# Questions and Answers on an Antibody Fv Against a CDGSH Iron-Binding Domain

The target is an iron-binding zinc finger CDGSH type domain-containing protein, possibly one domain of it. CDGSH domains typically hold an iron-sulfur cluster through three cysteines and a histidine.

Target sequence: MEYSEAEKPPTIQIVAEGPYFVTGGIELEDTERGKGASFEHYALCRCGHSQNKPFCDGKHKQANFADPGVF

The binder is an antibody Fv, a heavy and a light variable domain.

Starting design: VH: EVQLVQSGAEVKKPGDSLKISCKGSGYNFTYADIGWVRQKPGKGLEWMGIIAAGNSRARYSPSSLGQVSISVDKSISTAYLQWSSLKASDTAMYYCARYVFIPSGNDFSYILEYWGQGTLVTVSS VL: QSVLTQPPSVSAAPGQKVTISCSGSNSDLEDYFFSWYQQLPETAPKLLIYEDSKRPSGIPDRFSGSKSGTSATLGITGLQTGDEADYYCGTFDLTLQEFVFGTGTKVTVL

Folding the sequences together gives this model.
């Protein structure tokens, strides 16, 4: 397993055909409740089909989400 | 190297308070989540909850919510599990574990790769 | 409330193969990766398999994992007395945001 926390700057990665990967402890704020709990690493829905928005729950696979996420 | 070192075994009576600890080293403590897992005598592993060390926010399993408190002191890289009033049914081995996020193509998972040695809590009259 | 059911025990002679199933009824489990944990007597759990089938460094290749639908399988070939342990599957339920362990399987070497 090749994971090392000391080597990663805070990032949001756009994953082809998948979610946004958030790394580095970026706070996620729910405007209704203010600053809320979030993992230090998490994934956000990009496909729009998650049943637990804003978090990714894997539904992009069942939806056959097709977006390369390039700009 | 990543290490999680837990506080020593506890023998308590019903109604006692207790706070057990899990000290992390070998990584930036504020960049990772810590989970707590209990194992009652002769039973399997049961996830209790998780805390984000960077912002001190905790999430609990339904069976743990309102029964225990999970907290951190990031100045000493330590997570805690705390009871205000122990019950005999709290007798168990308690493990802390660090969550690891594993990206895989367009997918991902969380795993519990790094585990503390466990803290045995015995609650008896 | 996901339940991951494993057989309570399996056994075989040294050198043989055992398999351990881990199954749930929730169809959302088709979308999740499974991990496996070994708990030797009187010790903390240790990660054995992740992403359904991958081994961490230091885990011998006689341990294998696979997944089909909502059911994951751990295989142990060349069974050794040091493999006597409890084995748990696990997954992070992304909808509930909770980690879930299987019911556990005791492996006995005859």
């Amino acid at each position: 397993m090749e994971y090392s926390e000391a080597e990663k700057p805070p990032t949001i990665q756009i994953v082809a055909e998948g979610p946004y990967f958030v790394t580095g402890g970026i706070e996620l704020e729910d405007t209704e409740r203010g600053k809320g709990a979030s993992f230090e690493h998490y994934a956000l829905c990009r496909c729009g089909h998650s049943q637990n928005k804003p978090f990714c729950d894997g539904k992009h696979k069942q939806a056959n989400f097709a977006d390369p996420g390039v700009f | 190297e990543v290490q999680l070192v837990q506080s020593g075994a506890e023998v308590k009576k019903p109604g006692d308070s207790l706070k057990i600890s899990c000290k992390g080293s070998g990584y930036n403590f504020t960049y990772a989540d810590i989970g707590w897992v209990r194992q009652k005598p002769g039973k399997g592993l049961e996830w209790m909850g998780i805390i984000a060390a960077g912002n001190s926010r905790a999430r609990y399993s339904p069976s743990s919510l309102g029964q225990v408190s999970i907290s951190v002191d990031k100045s000493i890289s330590t997570a805690y599990l705390q009871w205000s009033s122990l019950k005999a049914s709290d007798t168990a081995m308690y493990y802390c574990a660090r969550y690891v996020f594993i990206p895989s193509g367009n997918d991902f998972s969380y795993i519990l790769e790094y585990w503390g040695q466990g803290t045995l809590v015995t609650v008896s009259s | 409330q996901s339940v991951l059911t494993q057989p309570p025990s399996v056994s075989a002679a040294p050198g043989q193969k055992v398999t351990i199933s881990c199954s749930g009824s929730n169809s959302d489990l088709e979308d999740y990766f499974f991990s496996w944990y070994q708990q030797l007597p009187e010790t903390a759990p240790k990660l054995l398999i992740y992403e359904d089938s991958k081994r961490p460094s230091g885990i011998p290749d006689r341990f294998s994992g696979s997944k089909s639908g909502t059911s994951a399988t751990l295989g142990i070939t060349g069974l050794q007395t040091g493999d006597e342990a409890d084995y748990y599957c696990g997954t992070f339920d992304l909808t509930l945001q909770e980690f879930v362990f299987g019911t556990g399987t005791k492996v006995t070497v005859l």

Binder residues carry the prefix H: (heavy) or L: (light); residues without a prefix belong to the target. Numbering runs sequentially along each chain. Structures and binding effects alike are computational predictions here, not measurements.

How does the starting design sit? In the model, the long CDR-H3 loop lies along the target's strands. H:Phe108 rests on Phe21, Ala43 and Cys56, H:Phe101 on Phe21, His41 and Tyr42, and H:Tyr110 on Phe39. At the edges of this greasy center, H:Arg98 pairs with Glu5 and H:Asp107 with Lys61. CDR-H1 and CDR-H2 gather around Phe39 and Glu40. The light chain reaches Lys59, Lys61 and Gln62 through CDR-L1, and Asn52 and Asp57 through CDR-L3. This design is the first "current lead".

## 1. Positions H:33, H:111 and L:94

What is H:p.Asp33Tyr/H:p.Ile111Met/L:p.Leu94His likely to do to binding? In CDR-H1, H:Asp33 touches Phe39 and Glu40 and hydrogen-bonds to the backbone of Glu40, although both carry negative charge. H:Ile111 has no lasting contact, while L:Leu94 rests on Asp57 and its backbone bonds to Asn52.

Result: Likely diminish it, by prediction; the current lead stays. The model is too uncertain to list new contacts. Tyrosine is far bulkier than aspartate, which may fit poorly, but three replacements arrive together and none can be singled out.

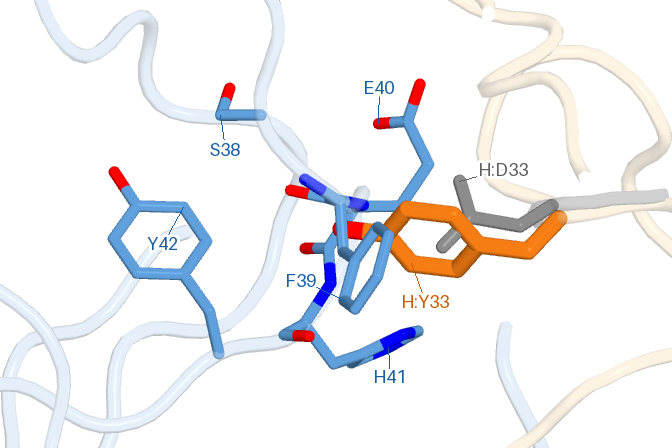
Close-up of H:p.Asp33Tyr laid onto the earlier design's pose, with target residues Ser38, Phe39, Glu40, His41 and Tyr42; old side chain gray, new one orange, target blue. The close-ups each come from a single predicted structure, whose polar contacts are dashed; the description keeps to bonds found in a majority of the models.

## 2. Position H:33

Before I put H:p.Asp33Glu on the order sheet, tell me: does it hurt binding to the target? The same aspartate is at stake, with its contacts to Phe39 and Glu40.

Result: No, it is predicted to be essentially neutral; the current lead stays. H:Glu33 still touches Phe39 but gives up the bond to Glu40's backbone. H:Tyr31 gains contacts with Gly25 and Glu40, while H:Gly54, H:Arg57 and L:Phe92 each lose one. The retained negative charge may explain the tolerance, though the contact list alone would suggest a loss.

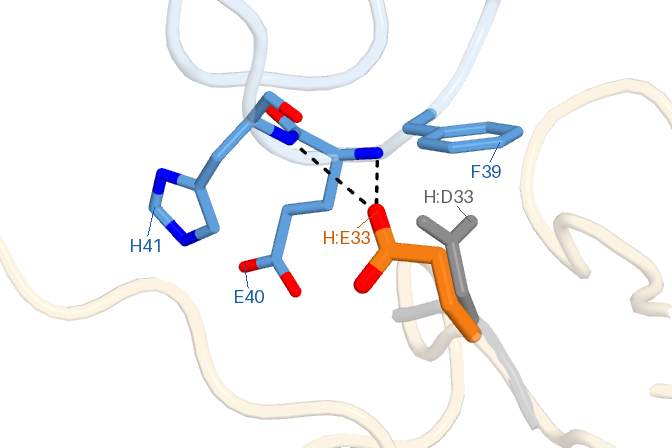
Close-up of H:p.Asp33Glu with target residues Phe39, Glu40 and His41.

## 3. Position H:110

How is the thermodynamic favourability of binding affected by H:p.Tyr110Asp? H:Tyr110, in CDR-H3, lies against Phe39, and its side chain hydrogen-bonds to the backbone of His41.

Result: It goes down, and by a large margin, in the prediction; the current lead stays. No trustworthy placement emerges for the aspartate. The likely reason is that a small, charged side chain cannot replace an aromatic ring against Phe39. This replacement stands alone, so the loss belongs to it.

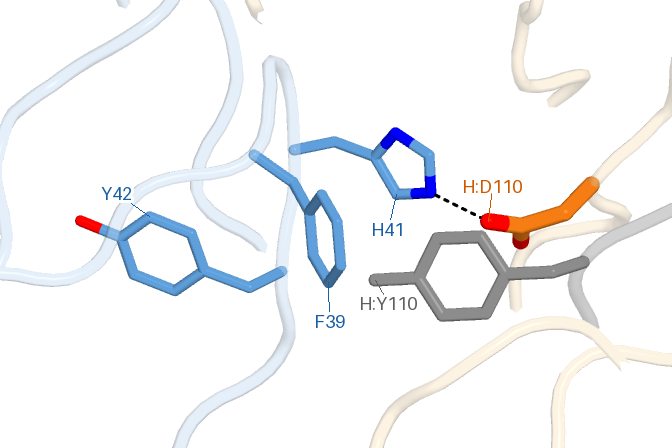
Close-up of H:p.Tyr110Asp with target residues Phe39, His41 and Tyr42.

## 4. Position H:31

Is the H:p.Tyr31Phe variant worth pursuing for binding? H:Tyr31, in CDR-H1, only grazes Glu5, Glu40 and His41.

Result: Not for binding; it is predicted to be unchanged, and the current lead stays. H:Phe31 sits more firmly on Glu5, and its backbone bonds to His41. The aromatic ring is kept, so the hydroxyl probably matters little here.

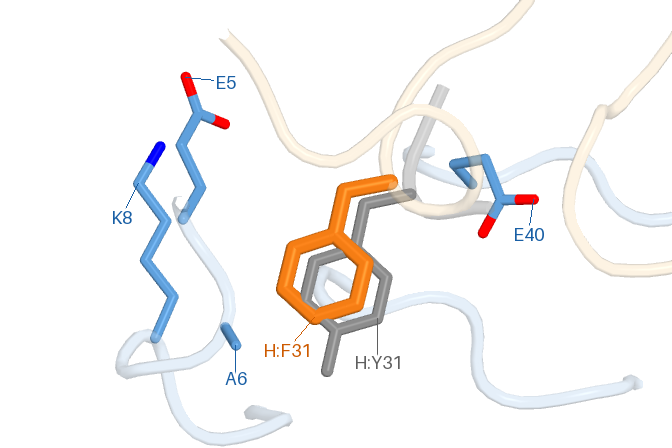
Close-up of H:p.Tyr31Phe with target residues Glu5, Ala6, Lys8 and Glu40.

## 5. Positions H:31, H:108 and L:92

Would the H:p.Tyr31Arg/H:p.Phe108Ile/L:p.Phe92Arg variant outcompete the current lead for the target? H:Tyr31 makes its light contacts, H:Phe108 nestles against Phe21, Ala43 and Cys56, and L:Phe92, in CDR-L3, leans on Phe39.

Result: Plausibly not; it is predicted to lose, and the current lead stays. The new side chains cannot be placed reliably. All three replacements remove an aromatic ring, two of them from contact with hydrophobic target residues, which may be the cause. The shares cannot be separated.

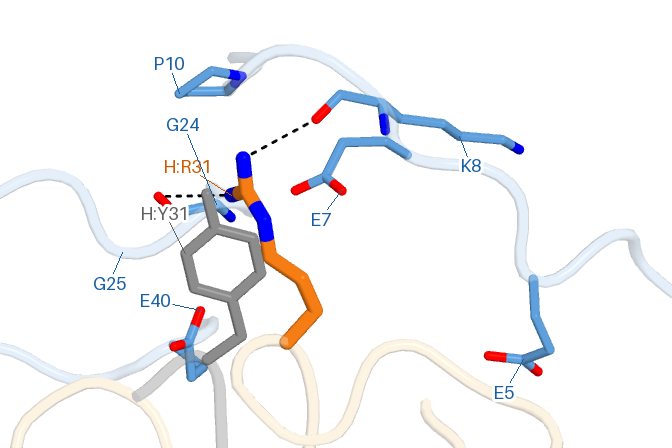
Close-up of H:p.Tyr31Arg with target residues Glu5, Glu7, Lys8, Pro10, Gly24, Gly25 and Glu40.

## 6. Position H:32

What is H:p.Ala32Asn likely to do to binding? H:Ala32, in CDR-H1, has only a marginal contact with Glu40.

Result: Likely nothing, by prediction; the current lead stays. H:Asn32 has the same marginal contact, and H:Arg57 loses its touch on Ala37. A residue this peripheral probably has little leverage.

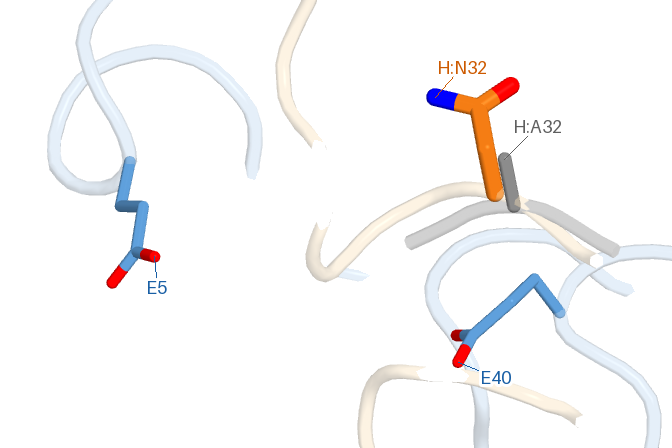
Close-up of H:p.Ala32Asn with target residues Glu5 and Glu40.

## 7. Position H:108

Before I put H:p.Phe108Leu on the order sheet, tell me: does it hurt binding to the target? H:Phe108, in CDR-H3, fills the space beside Phe21, Ala43 and Cys56.

Result: Yes, binding is predicted to suffer badly; the current lead stays. The leucine has no dependable modelled position. Leucine is also hydrophobic, so greasiness alone seems insufficient; the flat aromatic ring is probably what this site needs. Here the replacement is tested by itself.

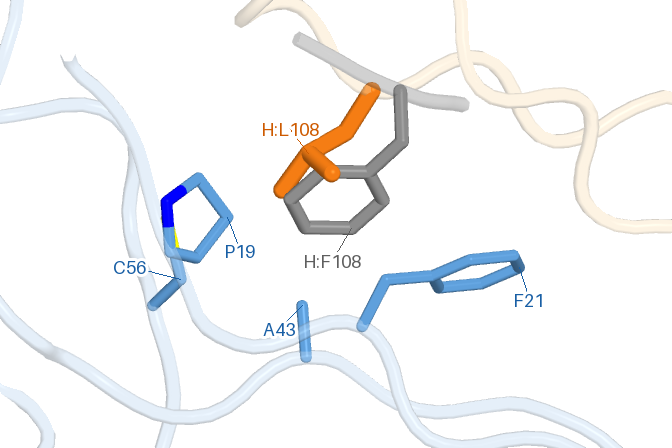
Close-up of H:p.Phe108Leu with target residues Pro19, Phe21, Ala43 and Cys56.

## 8. Position L:31

How is the thermodynamic favourability of binding affected by L:p.Asp31Glu? L:Asp31, in CDR-L1, touches Lys61, to which its backbone also bonds, and its side chain hydrogen-bonds to Gln62.

Result: It is unaffected, according to the prediction; the current lead stays. L:Glu31 keeps all of these contacts and adds a touch on Gln62. Charge and polarity are preserved, which probably accounts for the even result.

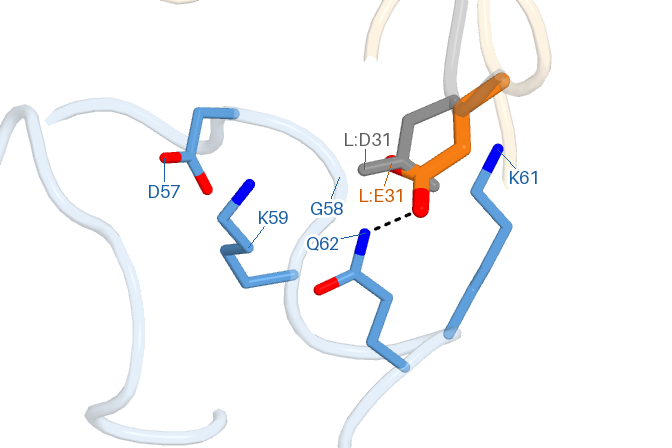
Close-up of L:p.Asp31Glu with target residues Asp57, Gly58, Lys59, Lys61 and Gln62.

## 9. Positions H:27, H:106 and L:28

Is the H:p.Tyr27Leu/H:p.Asn106Gly/L:p.Asp28Glu variant worth pursuing for binding? H:Tyr27 brushes Glu5. H:Asn106, in CDR-H3, touches Glu17, hydrogen-bonds to its backbone, and uses its own backbone to bond to His60. L:Asp28 forms a salt bridge with Lys59.

Result: No, it is predicted to bind worse; the current lead stays. The new contacts are not resolved with confidence. Glycine has no side chain to bond to Glu17, a plausible contributor, but the trial does not isolate it.

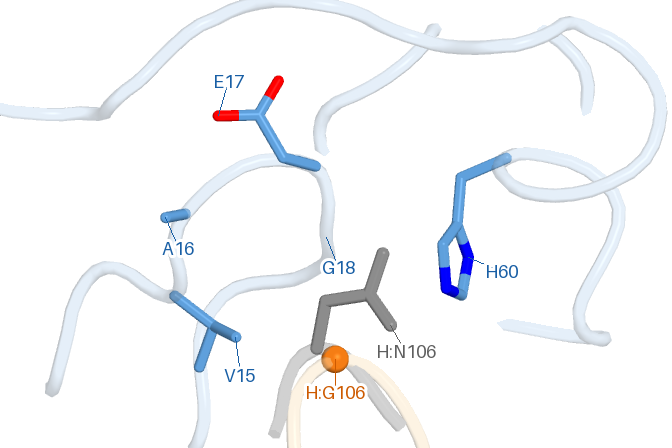
Close-up of H:p.Asn106Gly with target residues Val15, Ala16, Glu17, Gly18 and His60.

## 10. Positions H:54, H:107 and H:110

Would the H:p.Gly54Gln/H:p.Asp107Ile/H:p.Tyr110Phe variant outcompete the current lead for the target? The backbone of H:Gly54, in CDR-H2, bonds to Glu40. H:Asp107 forms a salt bridge with Lys61, and H:Tyr110 combines its contact on Phe39 with a bond to His41's backbone.

Result: Plausibly not; it is predicted to lose heavily, and the current lead stays. The modelled interface is too unsettled to read. Isoleucine cannot pair with Lys61, and phenylalanine lacks the hydroxyl needed for tyrosine's side-chain bond; either loss could contribute, as could the bulk of glutamine.

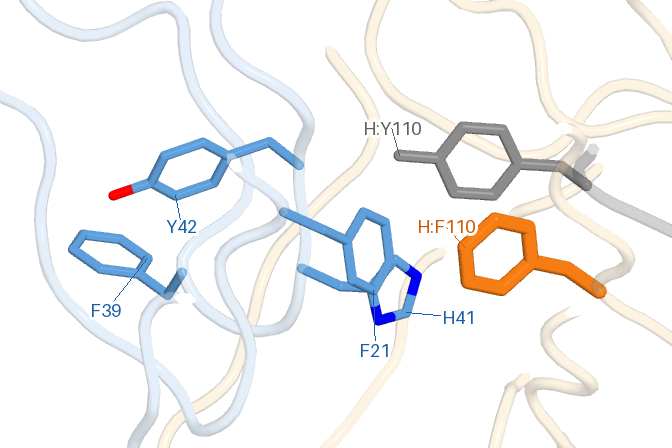
Close-up of H:p.Tyr110Phe with target residues Phe21, Phe39, His41 and Tyr42.

## 11. Positions H:27, H:30 and H:101

What is H:p.Tyr27Phe/H:p.Thr30Ser/H:p.Phe101Tyr likely to do to binding? H:Tyr27 and H:Thr30, in CDR-H1, skim Glu5 and Glu40 respectively. H:Phe101, in CDR-H3, covers Phe21, His41 and Tyr42.

Result: Likely diminish it, by prediction; the current lead stays. New contacts cannot be assigned. The added hydroxyl at H:101 may sit poorly in a largely aromatic setting, but all three replacements are conservative and nothing here shows which one costs binding.

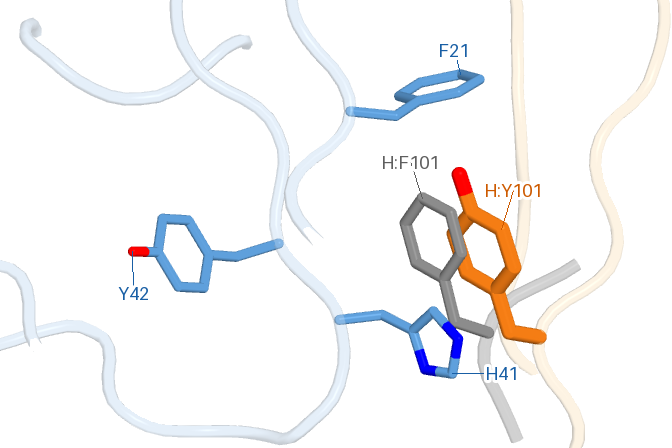
Close-up of H:p.Phe101Tyr with target residues Phe21, His41 and Tyr42.

## 12. Position H:99

Before I put H:p.Tyr99Phe on the order sheet, tell me: does it hurt binding to the target? H:Tyr99, in CDR-H3, has no lasting contact with the target.

Result: No, it is actually predicted to help, and this variant becomes the current lead. H:Phe99 now rests on Phe39, while H:Arg57 loses its touch on Ala37. Removing the hydroxyl makes the ring less polar, which probably suits a neighbor as hydrophobic as Phe39.

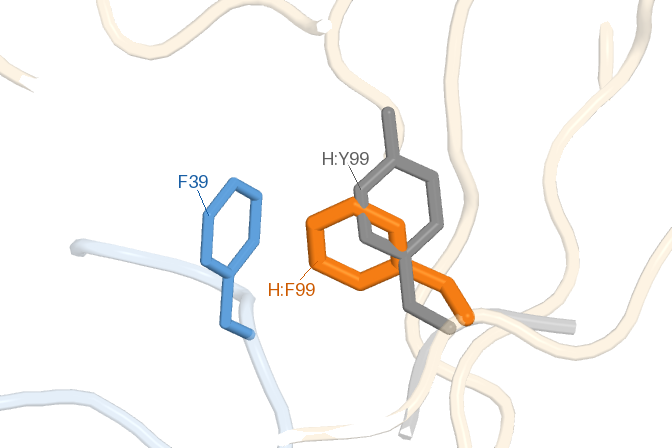
Close-up of H:p.Tyr99Phe with target residue Phe39.

## 13. Positions H:27, H:99 and L:30

How is the thermodynamic favourability of binding affected by H:p.Tyr27Asp/H:p.Phe99Asn/L:p.Glu30Asp? H:Tyr27 brushes Glu5, the newly installed H:Phe99 lies on Phe39, and L:Glu30, in CDR-L1, is idle.

Result: It goes down in the prediction; the current lead stays. H:Asp27 and H:Asn99 touch nothing lasting, L:Asp30 just reaches Lys61, and H:Tyr31 gains Glu40. Polar asparagine cannot supply the aromatic contact with Phe39, a likely part of the loss, though not a proven one.

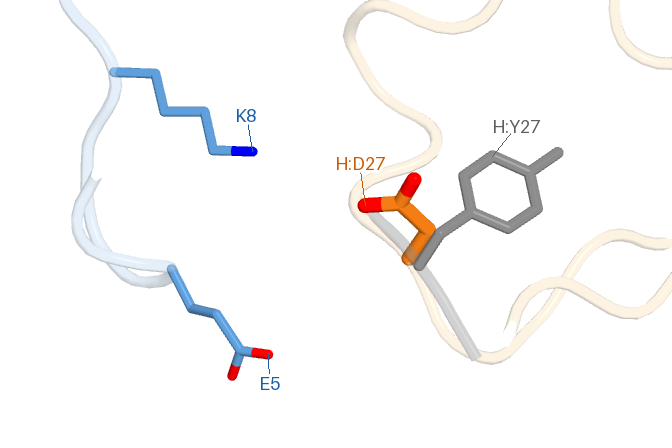
Close-up of H:p.Tyr27Asp with target residues Glu5 and Lys8.

## 14. Positions H:55, H:57 and L:31

Is the H:p.Asn55Arg/H:p.Arg57Asn/L:p.Asp31Leu variant worth pursuing for binding? In CDR-H2, H:Asn55 hydrogen-bonds to the backbone of Ser38, and H:Arg57 pairs with Glu27 and touches Ser38. L:Asp31 bonds to Gln62.

Result: Yes, it is predicted to bind better, and it becomes the current lead. H:Arg55 forms a salt bridge with Glu40, touches Gly25 and Glu27, and bonds to the backbones of Gly25 and Phe39. H:Asn57 makes only faint contacts. L:Leu31 covers Lys59, Lys61 and Gln62. Elsewhere, H:Tyr31 gains Gly24 and H:Phe101 gains Thr23. Positive charge between two glutamates is a likely benefit, but the three replacements share the credit.

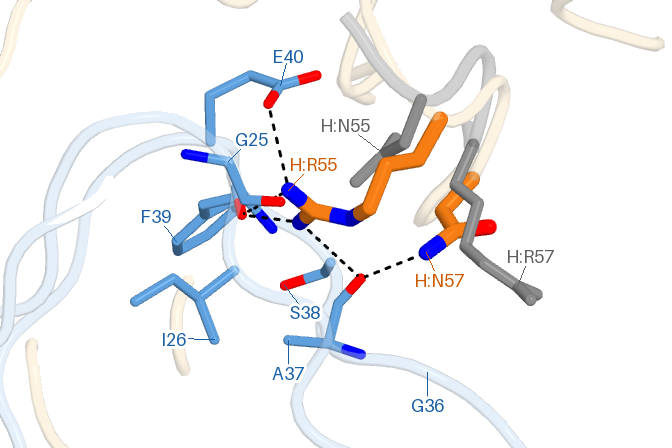
Close-up of H:p.Asn55Arg/H:p.Arg57Asn with target residues Gly25, Ile26, Gly36, Ala37, Ser38, Phe39 and Glu40.

## 15. Positions H:28, H:57 and H:108

Would the H:p.Asn28Asp/H:p.Asn57Phe/H:p.Phe108Ile variant outcompete the current lead for the target? H:Asn28, in CDR-H1, hydrogen-bonds to Glu7. H:Asn57 makes its faint contacts, and H:Phe108 fills its place by Phe21, Ala43 and Cys56.

Result: Plausibly not; it is predicted to lose by a wide margin, and the current lead stays. No new contact can be stated with confidence. Losing the ring at H:108 is a likely factor, given the leucine result, and a negative charge facing Glu7 may add to it.

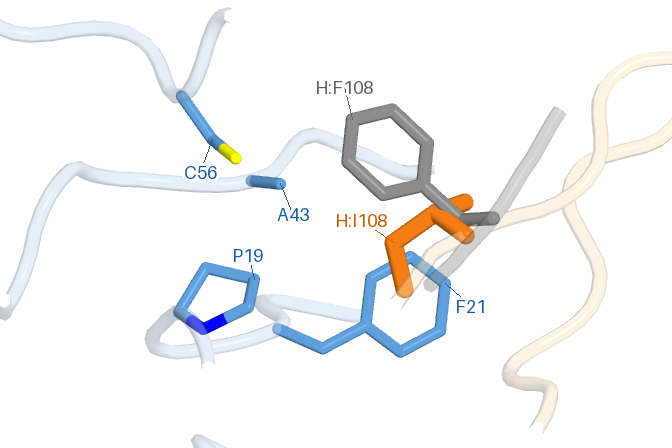
Close-up of H:p.Phe108Ile with target residues Pro19, Phe21, Ala43 and Cys56.

## 16. Position H:54

What is H:p.Gly54Ser likely to do to binding? The backbone of H:Gly54 bonds to Glu40.

Result: Likely nothing, by prediction; the current lead stays. H:Ser54 keeps that bond and adds one from its side chain, and H:Val100 gains Tyr3. In exchange, H:Arg55 loses some of its contacts with Glu40, and H:Tyr31 loses Gly24. These gains and losses may simply offset each other.

## 17. Positions H:101, L:92 and L:94

Before I put H:p.Phe101Met/L:p.Phe92Tyr/L:p.Leu94Tyr on the order sheet, tell me: does it hurt binding to the target? H:Phe101 covers Phe21, Thr23, His41 and Tyr42, L:Phe92 leans on Phe39, and L:Leu94 rests on Asp57.

Result: Yes, binding is predicted to suffer; the current lead stays. H:Met101 drops Thr23, and L:Tyr92 still reaches Phe39. L:Tyr94 keeps Asp57 and its backbone bonds to Asn52, but L:Thr95 loses its own bond there, and L:Gln97 trades Phe55 for Asn52. Loss of the ring at H:101 may matter, yet the contacts do not clearly explain the drop.

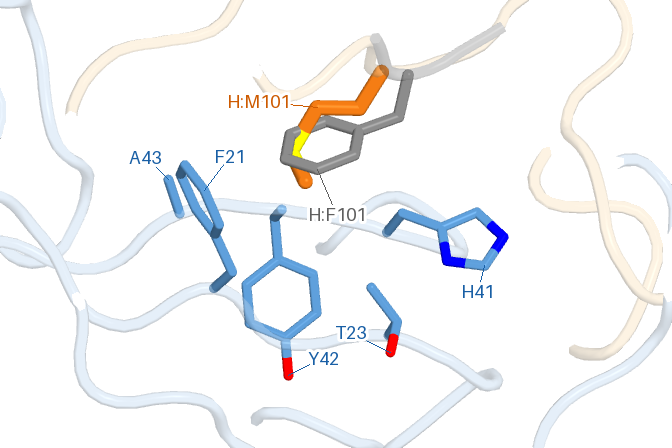
Close-up of H:p.Phe101Met with target residues Phe21, Thr23, His41, Tyr42 and Ala43.

## 18. Positions H:28, H:32 and L:95

How is the thermodynamic favourability of binding affected by H:p.Asn28Ser/H:p.Ala32Ser/L:p.Thr95Ile? H:Asn28 bonds to Glu7, H:Ala32 grazes Glu40, and the backbone of L:Thr95, in CDR-L3, bonds to Asn52.

Result: It goes up in the prediction, and this variant becomes the current lead. H:Ser28 keeps its bond and sits closer on Glu7, while H:Ser32 still only grazes Glu40. L:Ile95 keeps the backbone bond and adds contacts with Gln51 and Asp57. H:Arg55 loses some contact with Glu40. The larger hydrophobic side chain at L:95 probably helps, but its share is not isolated.

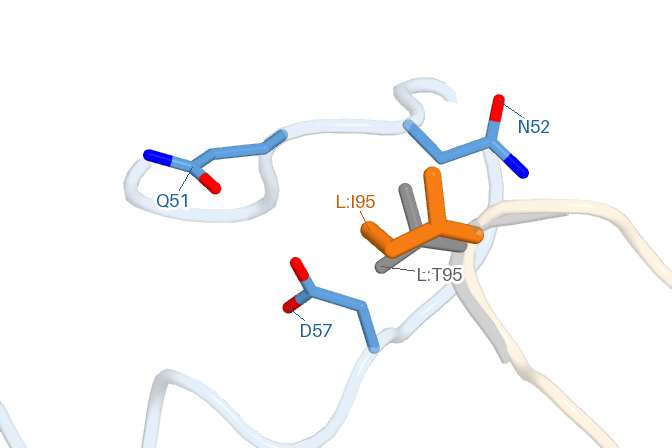
Close-up of L:p.Thr95Ile with target residues Gln51, Asn52 and Asp57.

## Which design comes out best, and what does this target want?

The last variant is the overall best, predicted to bind far better than the starting design. It combines H:p.Asn28Ser/H:p.Ala32Ser/H:p.Asn55Arg/H:p.Arg57Asn/H:p.Tyr99Phe with L:p.Asp31Leu/L:p.Thr95Ile.

Final design: VH: EVQLVQSGAEVKKPGDSLKISCKGSGYSFTYSDIGWVRQKPGKGLEWMGIIAAGRSNARYSPSSLGQVSISVDKSISTAYLQWSSLKASDTAMYYCARFVFIPSGNDFSYILEYWGQGTLVTVSS VL: QSVLTQPPSVSAAPGQKVTISCSGSNSDLELYFFSWYQQLPETAPKLLIYEDSKRPSGIPDRFSGSKSGTSATLGITGLQTGDEADYYCGTFDLILQEFVFGTGTKVTVL

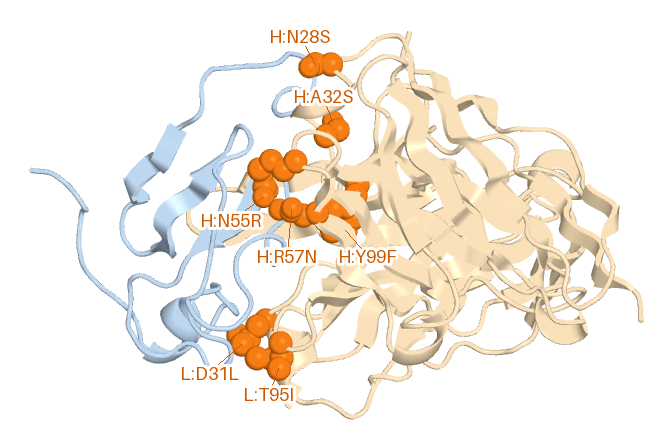
The whole final complex, with the target pale blue, the binder pale orange, and the side chains that differ from the start shown as orange spheres.

The predictions favor an aromatic CDR-H3 set against the target's strands. H:108 wants phenylalanine: leucine alone is costly, and isoleucine appears only in losing combinations. H:110 wants an aromatic ring, since aspartate alone is costly; tyrosine's hydroxyl probably helps too, though phenylalanine was tried only in company. H:99 favors phenylalanine over tyrosine, facing Phe39. H:101 is best left as phenylalanine, with less certainty, because tyrosine and methionine were tested only alongside other changes.

Around this core, charge should complement the target. Arginine at H:55, near Glu27 and Glu40, belongs to a winning combination, and aspartate at H:107 matches Lys61. At H:28, near Glu7, small polar serine looks safer than aspartate. On the light chain, L:31 tolerates either acid and accepts leucine within a winning set, and L:95 accepts isoleucine on the same terms.

H:31, H:32, H:33 and H:54 each tolerate a modest change, so they offer little gain by themselves. What to avoid, as far as the predictions go, is trading the central aromatic rings for aliphatic or charged side chains, or placing negative charge beside the target's glutamates without a compensating contact.